# Nanobody swaps against an ABM domain-containing protein

The target is an ABM domain-containing protein from Actinomycetes.

Target sequence: MHMIMNRIDVPAEDAKAFEATFMESMRATLDGVPGLRRSSLLRPTEEGQPYVSTMEFDSRAGFVAWLRSDSFKAAHSDREAPGMNTSSAIEQYEEIGTITG

Starting nanobody, numbered sequentially along the chain: EVQLVESGGGLVQPGGSLRLSCAASGFTFSKYVMSWVRQAPGKGLEWVAVISADGSSTDYVDSVKGRFTISRDNAKKSLYLQMNSLRAEDTAVYYCARPKYAGPIISGKFSTVRGQGTLVTVSS

A model of the two together, with the target as the first chain:
């Protein structure tokens, strides 16, 4: 399992607009993405922490295919989003173990 | 060019009502979640209400629930805030706000675009 994490700094006064916008975008653009098992949005519990969004792919190949997809382009069609198409580091992880509680 | 123009503010007595409007231009209004935020004198920005892009879902800060109603008309590219049972603590400049980006699937900072605001004064 290949996991993607995005960390998003959200001002307090914009938190509700962010959550609504992000959830709408997830529903509109991520449904049916090949190889995507689950995506989540995590709200910080302490001041100064970012929101975290996660994407769980079957493999890195699925993530790379998503980056080239119309779904990815639709979510980033706004040309005012700096860093979406640059060398910005995307945090990627391989799951090496789990423990269910 | 993205523009948001708020109107409908004014002086009103406690218990009164006002309806704020926001005229939007320069973007596809129906694709964006919209919100109202306010700034009381000498204070920071406070979120008031949010409405989904298609208008089907709304939420409010607890202090205005039951008194304020957010709505939108996507054909007219307009956002509204109906304010009833106004109180002195509702005195603020009210801003219409749009997310700067439609797709929040990237790391970085989330921000909004706001108009110049409209002043609401609740005083006896």
């Amino acid at each position: 399992m290949h996991m993607i994490m995005n960390r998003i700094d959200v001002p307090a006064e914009d938190a509700k607009a962010f959550e609504a916008t992000f959830m709408e975008s997830m529903r509109a653009t991520l449904d049916g993405v090949p190889g995507l098992r689950r995506s989540s949005l995590l709200r910080p519990t302490e001041e100064g922490q970012p929101y975290v969004s996660t994407m769980e792919f079957d493999s890195r190949a699925g993530f790379v295919a998503w980056l080239r997809s119309d779904s990815f382009k639709a979510a980033h069609s706004d040309r005012e989003a700096p860093g979406m198409n640059t060398s910005s580091a995307i945090e990627q992880y391989e799951e090496i173990g789990t423990i269910t509680g | 060019e993205v523009q948001l123009v708020e109107s409908g503010g004014g002086l009103v007595q406690p218990g009164g009502s006002l309806r704020l409007s926001c005229a939007a231009s320069g973007f596809t209004f129906s694709k964006y979640v919209m919100s109202w935020v306010r700034q009381a004198p000498g204070k920071g920005l406070e979120w008031v209400a949010v409405i989904s892009a298609d208008g089907s879902s709304t939420d409010y800060v607890d202090s205005v629930k039951g008194r304020f109603t957010i709505s939108r008309d996507n054909a007219k590219k307009s956002l509204y805030l109906q304010m009833n049972s106004l109180r002195a603590e509702d005195t603020a400049v009210y801003y219409c706000a749009r997310p700067k980006y439609a797709g929040p699937i990237i790391s970085g900072k989330f921000s909004t675009v706001r108009g110049q605001g409209t002043l609401v004064t609740v005083s006896s």

Every structure and outcome here is a computed prediction, with no binding measurements behind it.

## Mutant 1: p.Ser107Thr

The p.Ser107Thr swap is predicted to be neutral, so the starting nanobody remains the parent sequence. In the binder's CDR3 loop, Ser107 hydrogen-bonds to target Asn6 and the backbone of target Arg7. Threonine instead rests against target Ala89, and binder Arg114 loses its salt bridges to target Glu13 and Asp14. These polar links appear dispensable.

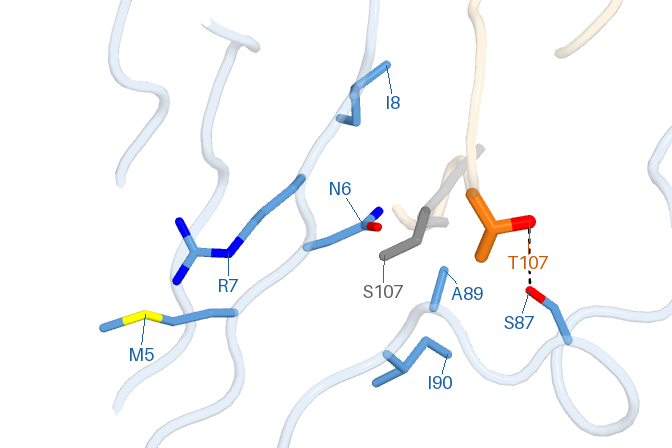
The p.Ser107Thr site near target Asn6, Arg7 and Ala89, with the old side chain gray, the new one orange and target residues blue. These views use one predicted model apiece and draw its polar contacts as dashes; some don't hold up in repeat predictions, and the text doesn't count them.

## Mutant 2: p.Val50Glu

In CDR2, p.Val50Glu is computed to be strongly unfavorable and is dropped. Valine lies against target Lys16, whereas the mutant cannot be placed reliably. An acid beside lysine looks attractive, but binder Asp59 already pairs with that lysine, and burying another charge may cost more than it returns.

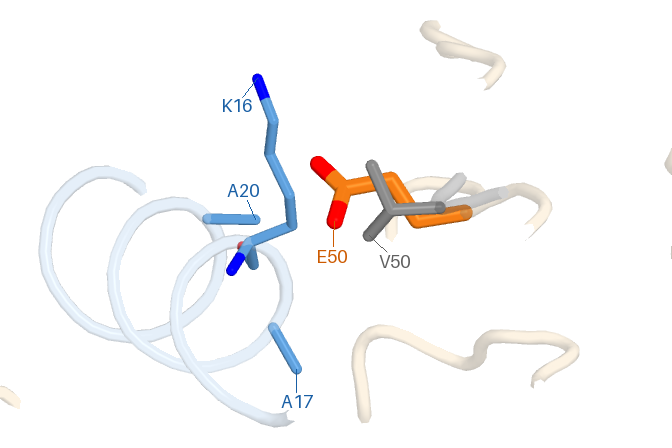
The p.Val50Glu site with target Lys16, Ala17 and Ala20.

## Mutant 3: p.Val33Leu + p.Val50Glu + p.Ile105Ser + p.Gly108Tyr

These four swaps are predicted to be highly deleterious, yielding no dependable complex. In the parent sequence, Val33 touches target Ala20 and Thr21, Ile105 meets target Trp66, and Gly108 pairs backbones with target Arg7 and Asp9. Since p.Val50Glu is damaging alone, the other swaps cannot be judged here.

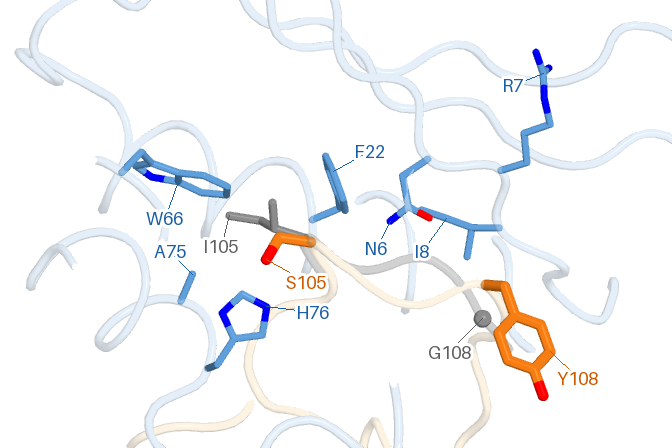
The p.Ile105Ser + p.Gly108Tyr sites with target Arg7, Trp66 and His76.

## Mutant 4: p.Tyr101Met

The prediction for p.Tyr101Met is neutral. The CDR3 tyrosine leans on target Ala81 and Pro82, while flexible methionine reaches target His76 instead. Both salt bridges from binder Arg114 disappear again. The aromatic ring seems unnecessary, but the swap is not kept.

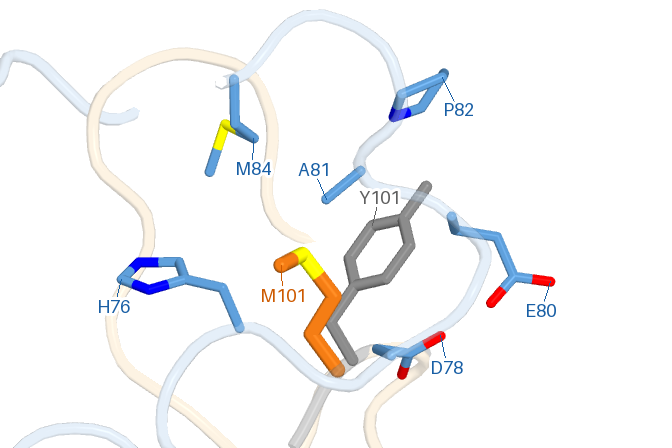
The p.Tyr101Met site with target His76, Ala81 and Pro82.

## Mutant 5: p.Ile105Asn + p.Thr112Asp

This CDR3 pair is computed to be very unfavorable and is discarded. Binder Ile105 originally contacts target Trp66, and binder Thr112 hydrogen-bonds to target Asp14; the mutant has no trustworthy arrangement. Asparagine may suit the aromatic surface poorly, and two aspartates may repel, but neither effect is isolated.

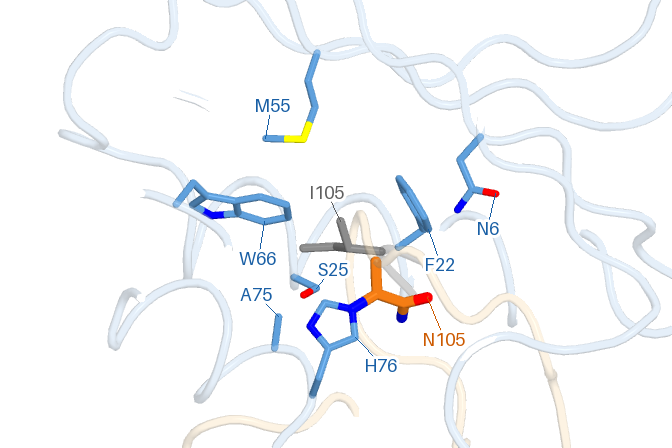
The p.Ile105Asn site with target Trp66 and His76.

## Mutant 6: p.Ser52Asp

Introducing p.Ser52Asp is predicted to make little difference, and the parent sequence stands. This CDR2 serine only grazes target Glu24, and aspartate similarly grazes target Ala20. Such a peripheral position probably leaves the charge exposed to water.

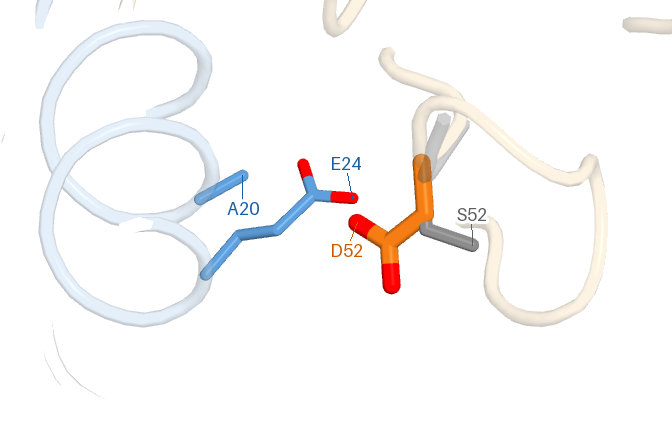
The p.Ser52Asp site with target Ala20 and Glu24.

## Mutant 7: p.Ile106Leu

The p.Ile106Leu swap is computed to be neutral and is not adopted. The CDR3 side chain moves from target His76 to target Ile8. Binder Tyr101 gains a hydrogen bond to that histidine but leaves target Ala81, so gains and losses may cancel.

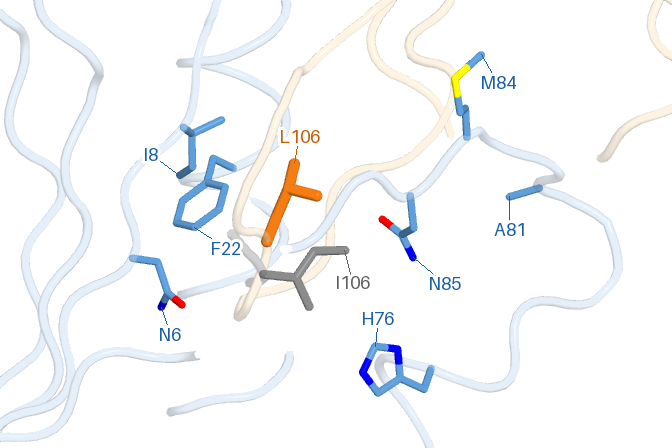
The p.Ile106Leu site with target Ile8 and His76.

## Mutant 8: p.Ala53Ser

In CDR2, p.Ala53Ser is predicted to be beneficial and enters the parent sequence. Alanine bonds to target Glu24 through its backbone alone. Serine keeps that link and adds a hydrogen bond from its hydroxyl, which plausibly explains the gain at little cost in bulk.

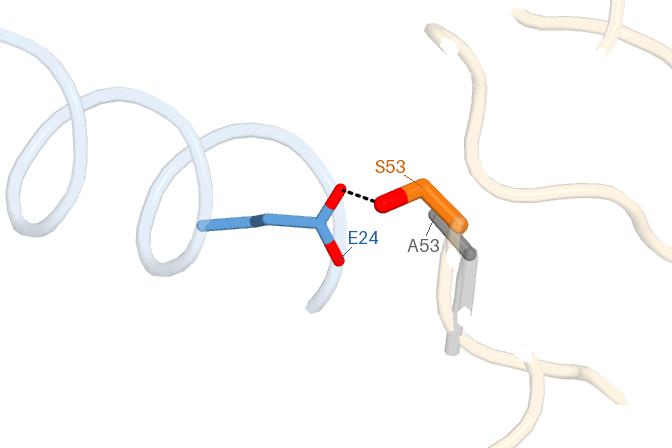
The p.Ala53Ser site with target Glu24.

## Mutant 9: p.Pro104Ile

On the new parent sequence, p.Pro104Ile is predicted to be neutral, so proline stays. That CDR3 proline now sits against target Leu30, Ala75 and His76. Isoleucine merely brushes the histidine, and binder Pro99 leaves target Thr21. The contacts do not explain why these losses are tolerated.

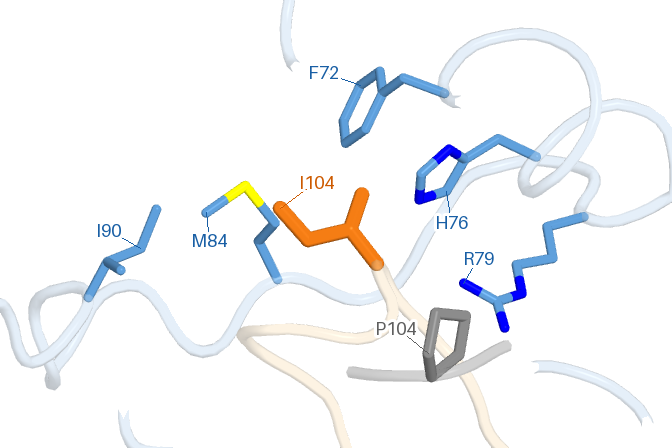
The p.Pro104Ile site with target Phe72 and His76, the old binder overlaid on the new pose.

## Mutant 10: p.Gly103Tyr + p.Lys109His + p.Phe110Ile + p.Ser111Asn

Together, these CDR3 swaps are computed to be unfavorable and are set aside. Unlike glycine, Tyr103 packs extensively, including against target Phe22, Met26 and Trp66. However, Ile110 loses phenylalanine's backbone bond to target Asp9, and neither His109 nor Asn111 holds a steady contact. Loosening this stretch of the binder may outweigh the new packing.

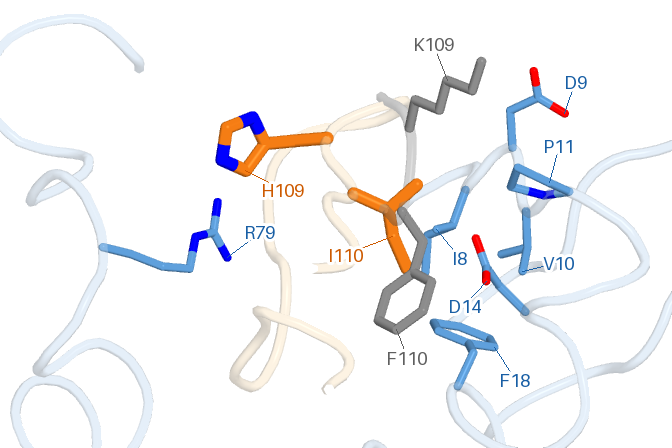
The p.Phe110Ile + p.Lys109His sites with target Ile8, Asp9 and Phe18.

## Mutant 11: p.Pro99Val + p.Lys100Met + p.Gly103Val + p.Pro104Val

This combination is predicted to be strongly deleterious and is rejected. The binder shifts, with Val104 meeting target Phe22 and Met55 in place of proline's partners, and Met100 reaching target Met84. The new contacts do not account for the penalty; replacing two prolines and a glycine may disturb the shape of CDR3.

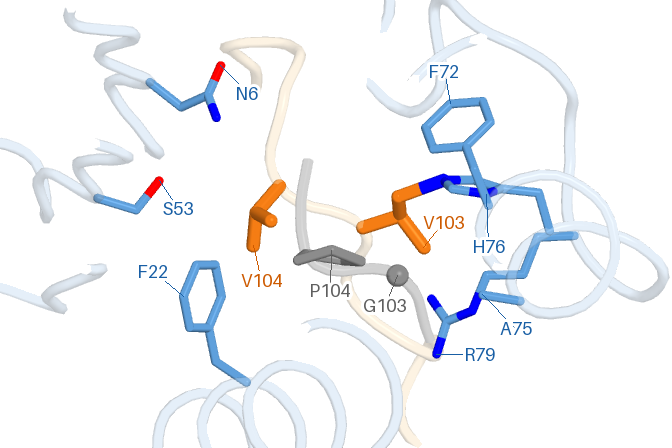
The p.Pro104Val + p.Gly103Val sites with target Asn6, Phe22 and His76.

## Mutant 12: p.Val33Leu + p.Gly108Gln

The computed effect of this pair is sharply unfavorable, leaving the parent sequence unchanged. In CDR1, Leu33 keeps target Ala20 but exchanges target Thr21 and Glu24 for Ala17. In CDR3, Gln108 retains the backbone bond to target Asp9. Either position may need a small residue, although the contacts do not settle this.

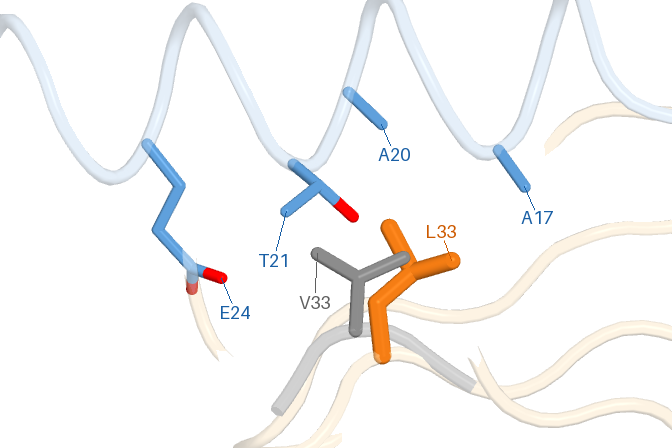
The p.Val33Leu site with target Ala17, Ala20, Thr21 and Glu24.

## Mutant 13: p.Ser35Tyr + p.Ser52Tyr + p.Pro104Tyr + p.Lys109His

These swaps are predicted to be severely deleterious, and none is kept. Binder Ser35 and Ser52 originally skim target Ala17 and Glu24, respectively, while binder Pro104 is already packed against the target. Three tyrosines could crowd the interface, but no reliable structure emerges to confirm it.

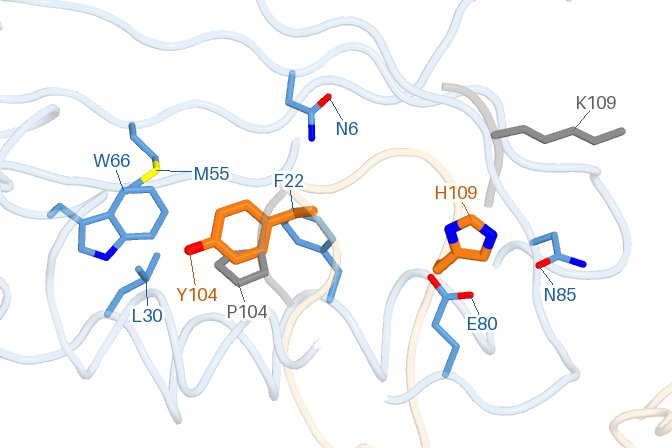
The p.Pro104Tyr + p.Lys109His sites with target Phe22, Leu30 and Trp66.

## Mutant 14: p.Lys109Arg

For p.Lys109Arg, the predicted effect is neutral, and lysine remains. Both CDR3 side chains touch target Asp9, with arginine adding a salt bridge. Competition from water may limit what that ion pair is worth.

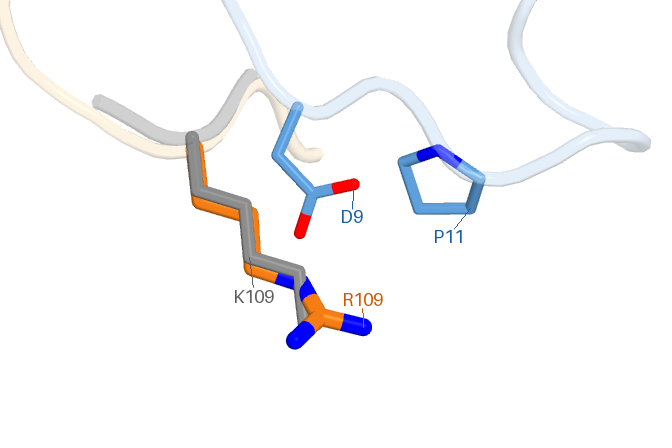
The p.Lys109Arg site with target Asp9 and Pro11.

## Mutant 15: p.Ala102Lys + p.Pro104Ile + p.Ile105Leu + p.Ile106Leu

This CDR3 set is computed to be favorable, and all four swaps join the parent sequence. Binder Ile104 keeps proline's contact with target Leu30 and adds target Ser25, Met26 and Met55. Binder Leu105 reaches target Trp66 and Phe72, where isoleucine rested on target His76. Two previously marginal positions also engage: Leu106 with target Phe22, Gly83 and Met84, and Lys102 with target Ala81 and Pro82.

Broader hydrophobic coverage is a likely explanation. Both p.Pro104Ile and p.Ile106Leu are neutral as single swaps, so the loop may need to repack as a unit, and no one swap earns the credit.

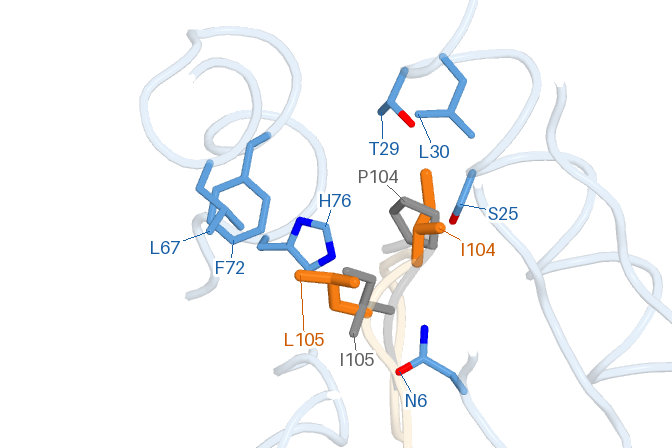
The p.Pro104Ile + p.Ile105Leu sites with target Ser25, Leu30, Phe72 and His76.

## Mutant 16: p.Tyr101Trp

Enlarging the ring with p.Tyr101Trp is predicted to be neutral, so tyrosine is retained. Either ring lies against target Met84. Despite a few added contacts elsewhere, this position again seems tolerant of different large side chains.

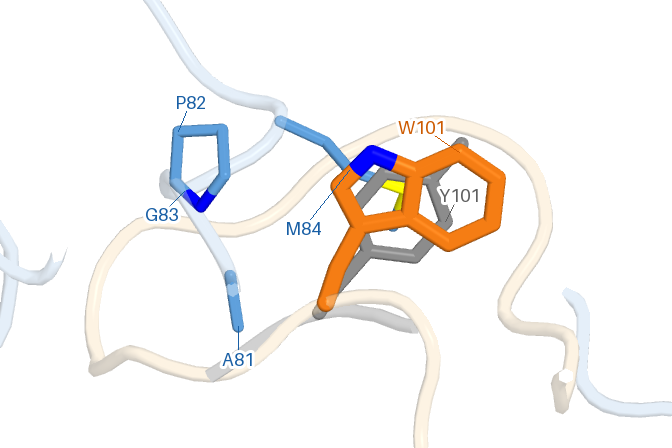
The p.Tyr101Trp site with target Pro82 and Met84.

## Mutant 17: p.Thr28Tyr + p.Val50Phe

This double swap is computed to be unfavorable and is dropped. In CDR1, Thr28 hydrogen-bonds to target Glu80 through both backbone and side chain, whereas tyrosine finds no lasting partner. Binder Phe50 keeps target Lys16 and adds target Ala20, but binder Val33 loses target Glu24. Lost bonds, crowding or both could be responsible.

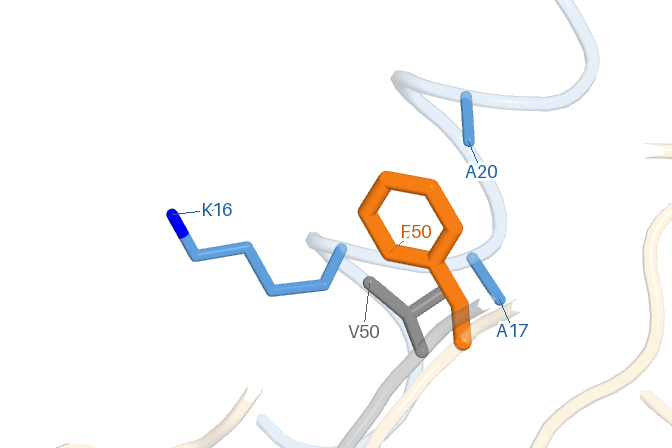
The p.Val50Phe site with target Lys16, Ala17 and Ala20.

## Mutant 18: p.Lys100Arg + p.Ser107Pro

These CDR3 swaps are predicted to be beneficial and are carried forward. Neither position makes much contact before or after, so the effect is probably indirect. Binder Leu105 gains target Ile90, the Leu106 backbone bonds to target Asn6, and binder Tyr32 settles against target Asp78, while Thr28 and Tyr32 give up their bonds to target Glu80. Proline may steady a useful loop shape, though its contribution cannot be separated from arginine's.

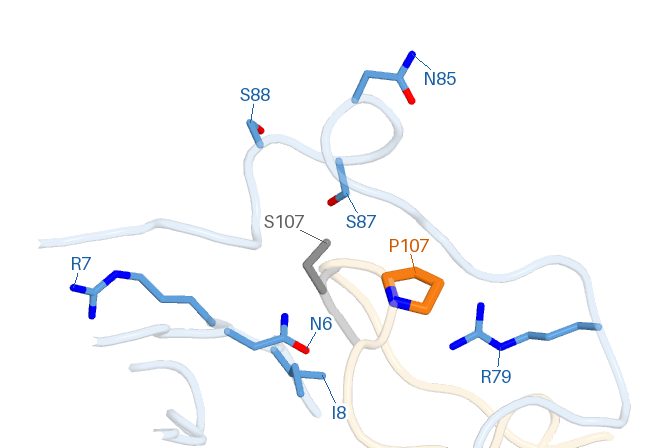
The p.Ser107Pro site with target Asn6, Arg7 and Ile8.

## The resulting nanobody

The best design is mutant 18, carrying p.Ala53Ser + p.Lys100Arg + p.Ala102Lys + p.Pro104Ile + p.Ile105Leu + p.Ile106Leu + p.Ser107Pro. It is computed to be far more favorable than the start, with a confidently modelled interface.

Final sequence: EVQLVESGGGLVQPGGSLRLSCAASGFTFSKYVMSWVRQAPGKGLEWVAVISSDGSSTDYVDSVKGRFTISRDNAKKSLYLQMNSLRAEDTAVYYCARPRYKGILLPGKFSTVRGQGTLVTVSS

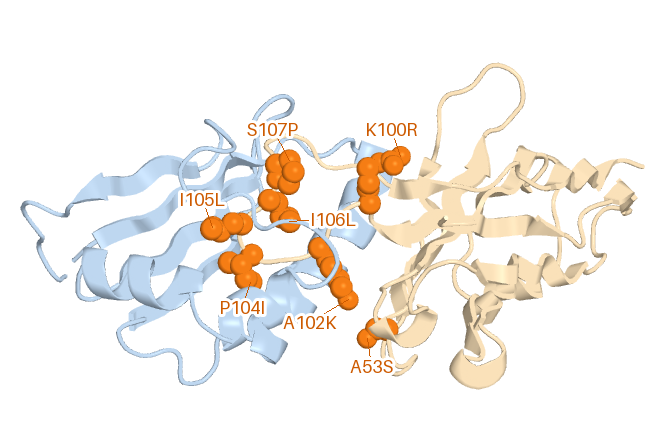
The whole final complex, with the target pale blue, the binder pale orange and side chains that differ from the start as orange spheres.

## What this target wants from a binder

The predictions favor aliphatic side chains at binder positions 104 to 106, covering a hydrophobic surface that includes target Phe22, Met26, Leu30, Met55, Trp66 and Phe72. In the best design, Gly103 and Pro107 flank this segment. Binder Gly108 and Phe110 then pair backbones with target Asp9, the phenylalanine packs against target Val10 and Phe18, and binder Thr112 hydrogen-bonds to target Asp14.

Along the target helix bearing Lys16 and Glu24, the models favor compact valines at binder positions 33 and 50 and a small hydroxyl at 53. Binder Asp59 and Lys102 complement target Lys16 and Asp78, respectively, although an extra salt bridge from position 109 brings no predicted gain.

The clearest thing to avoid is glutamate at binder position 50. Polar residues at 105, aspartate at 112, extra bulk at 33, 50, 103 or 108, and loss of Phe110 also warrant caution, though each appears only within unfavorable combinations.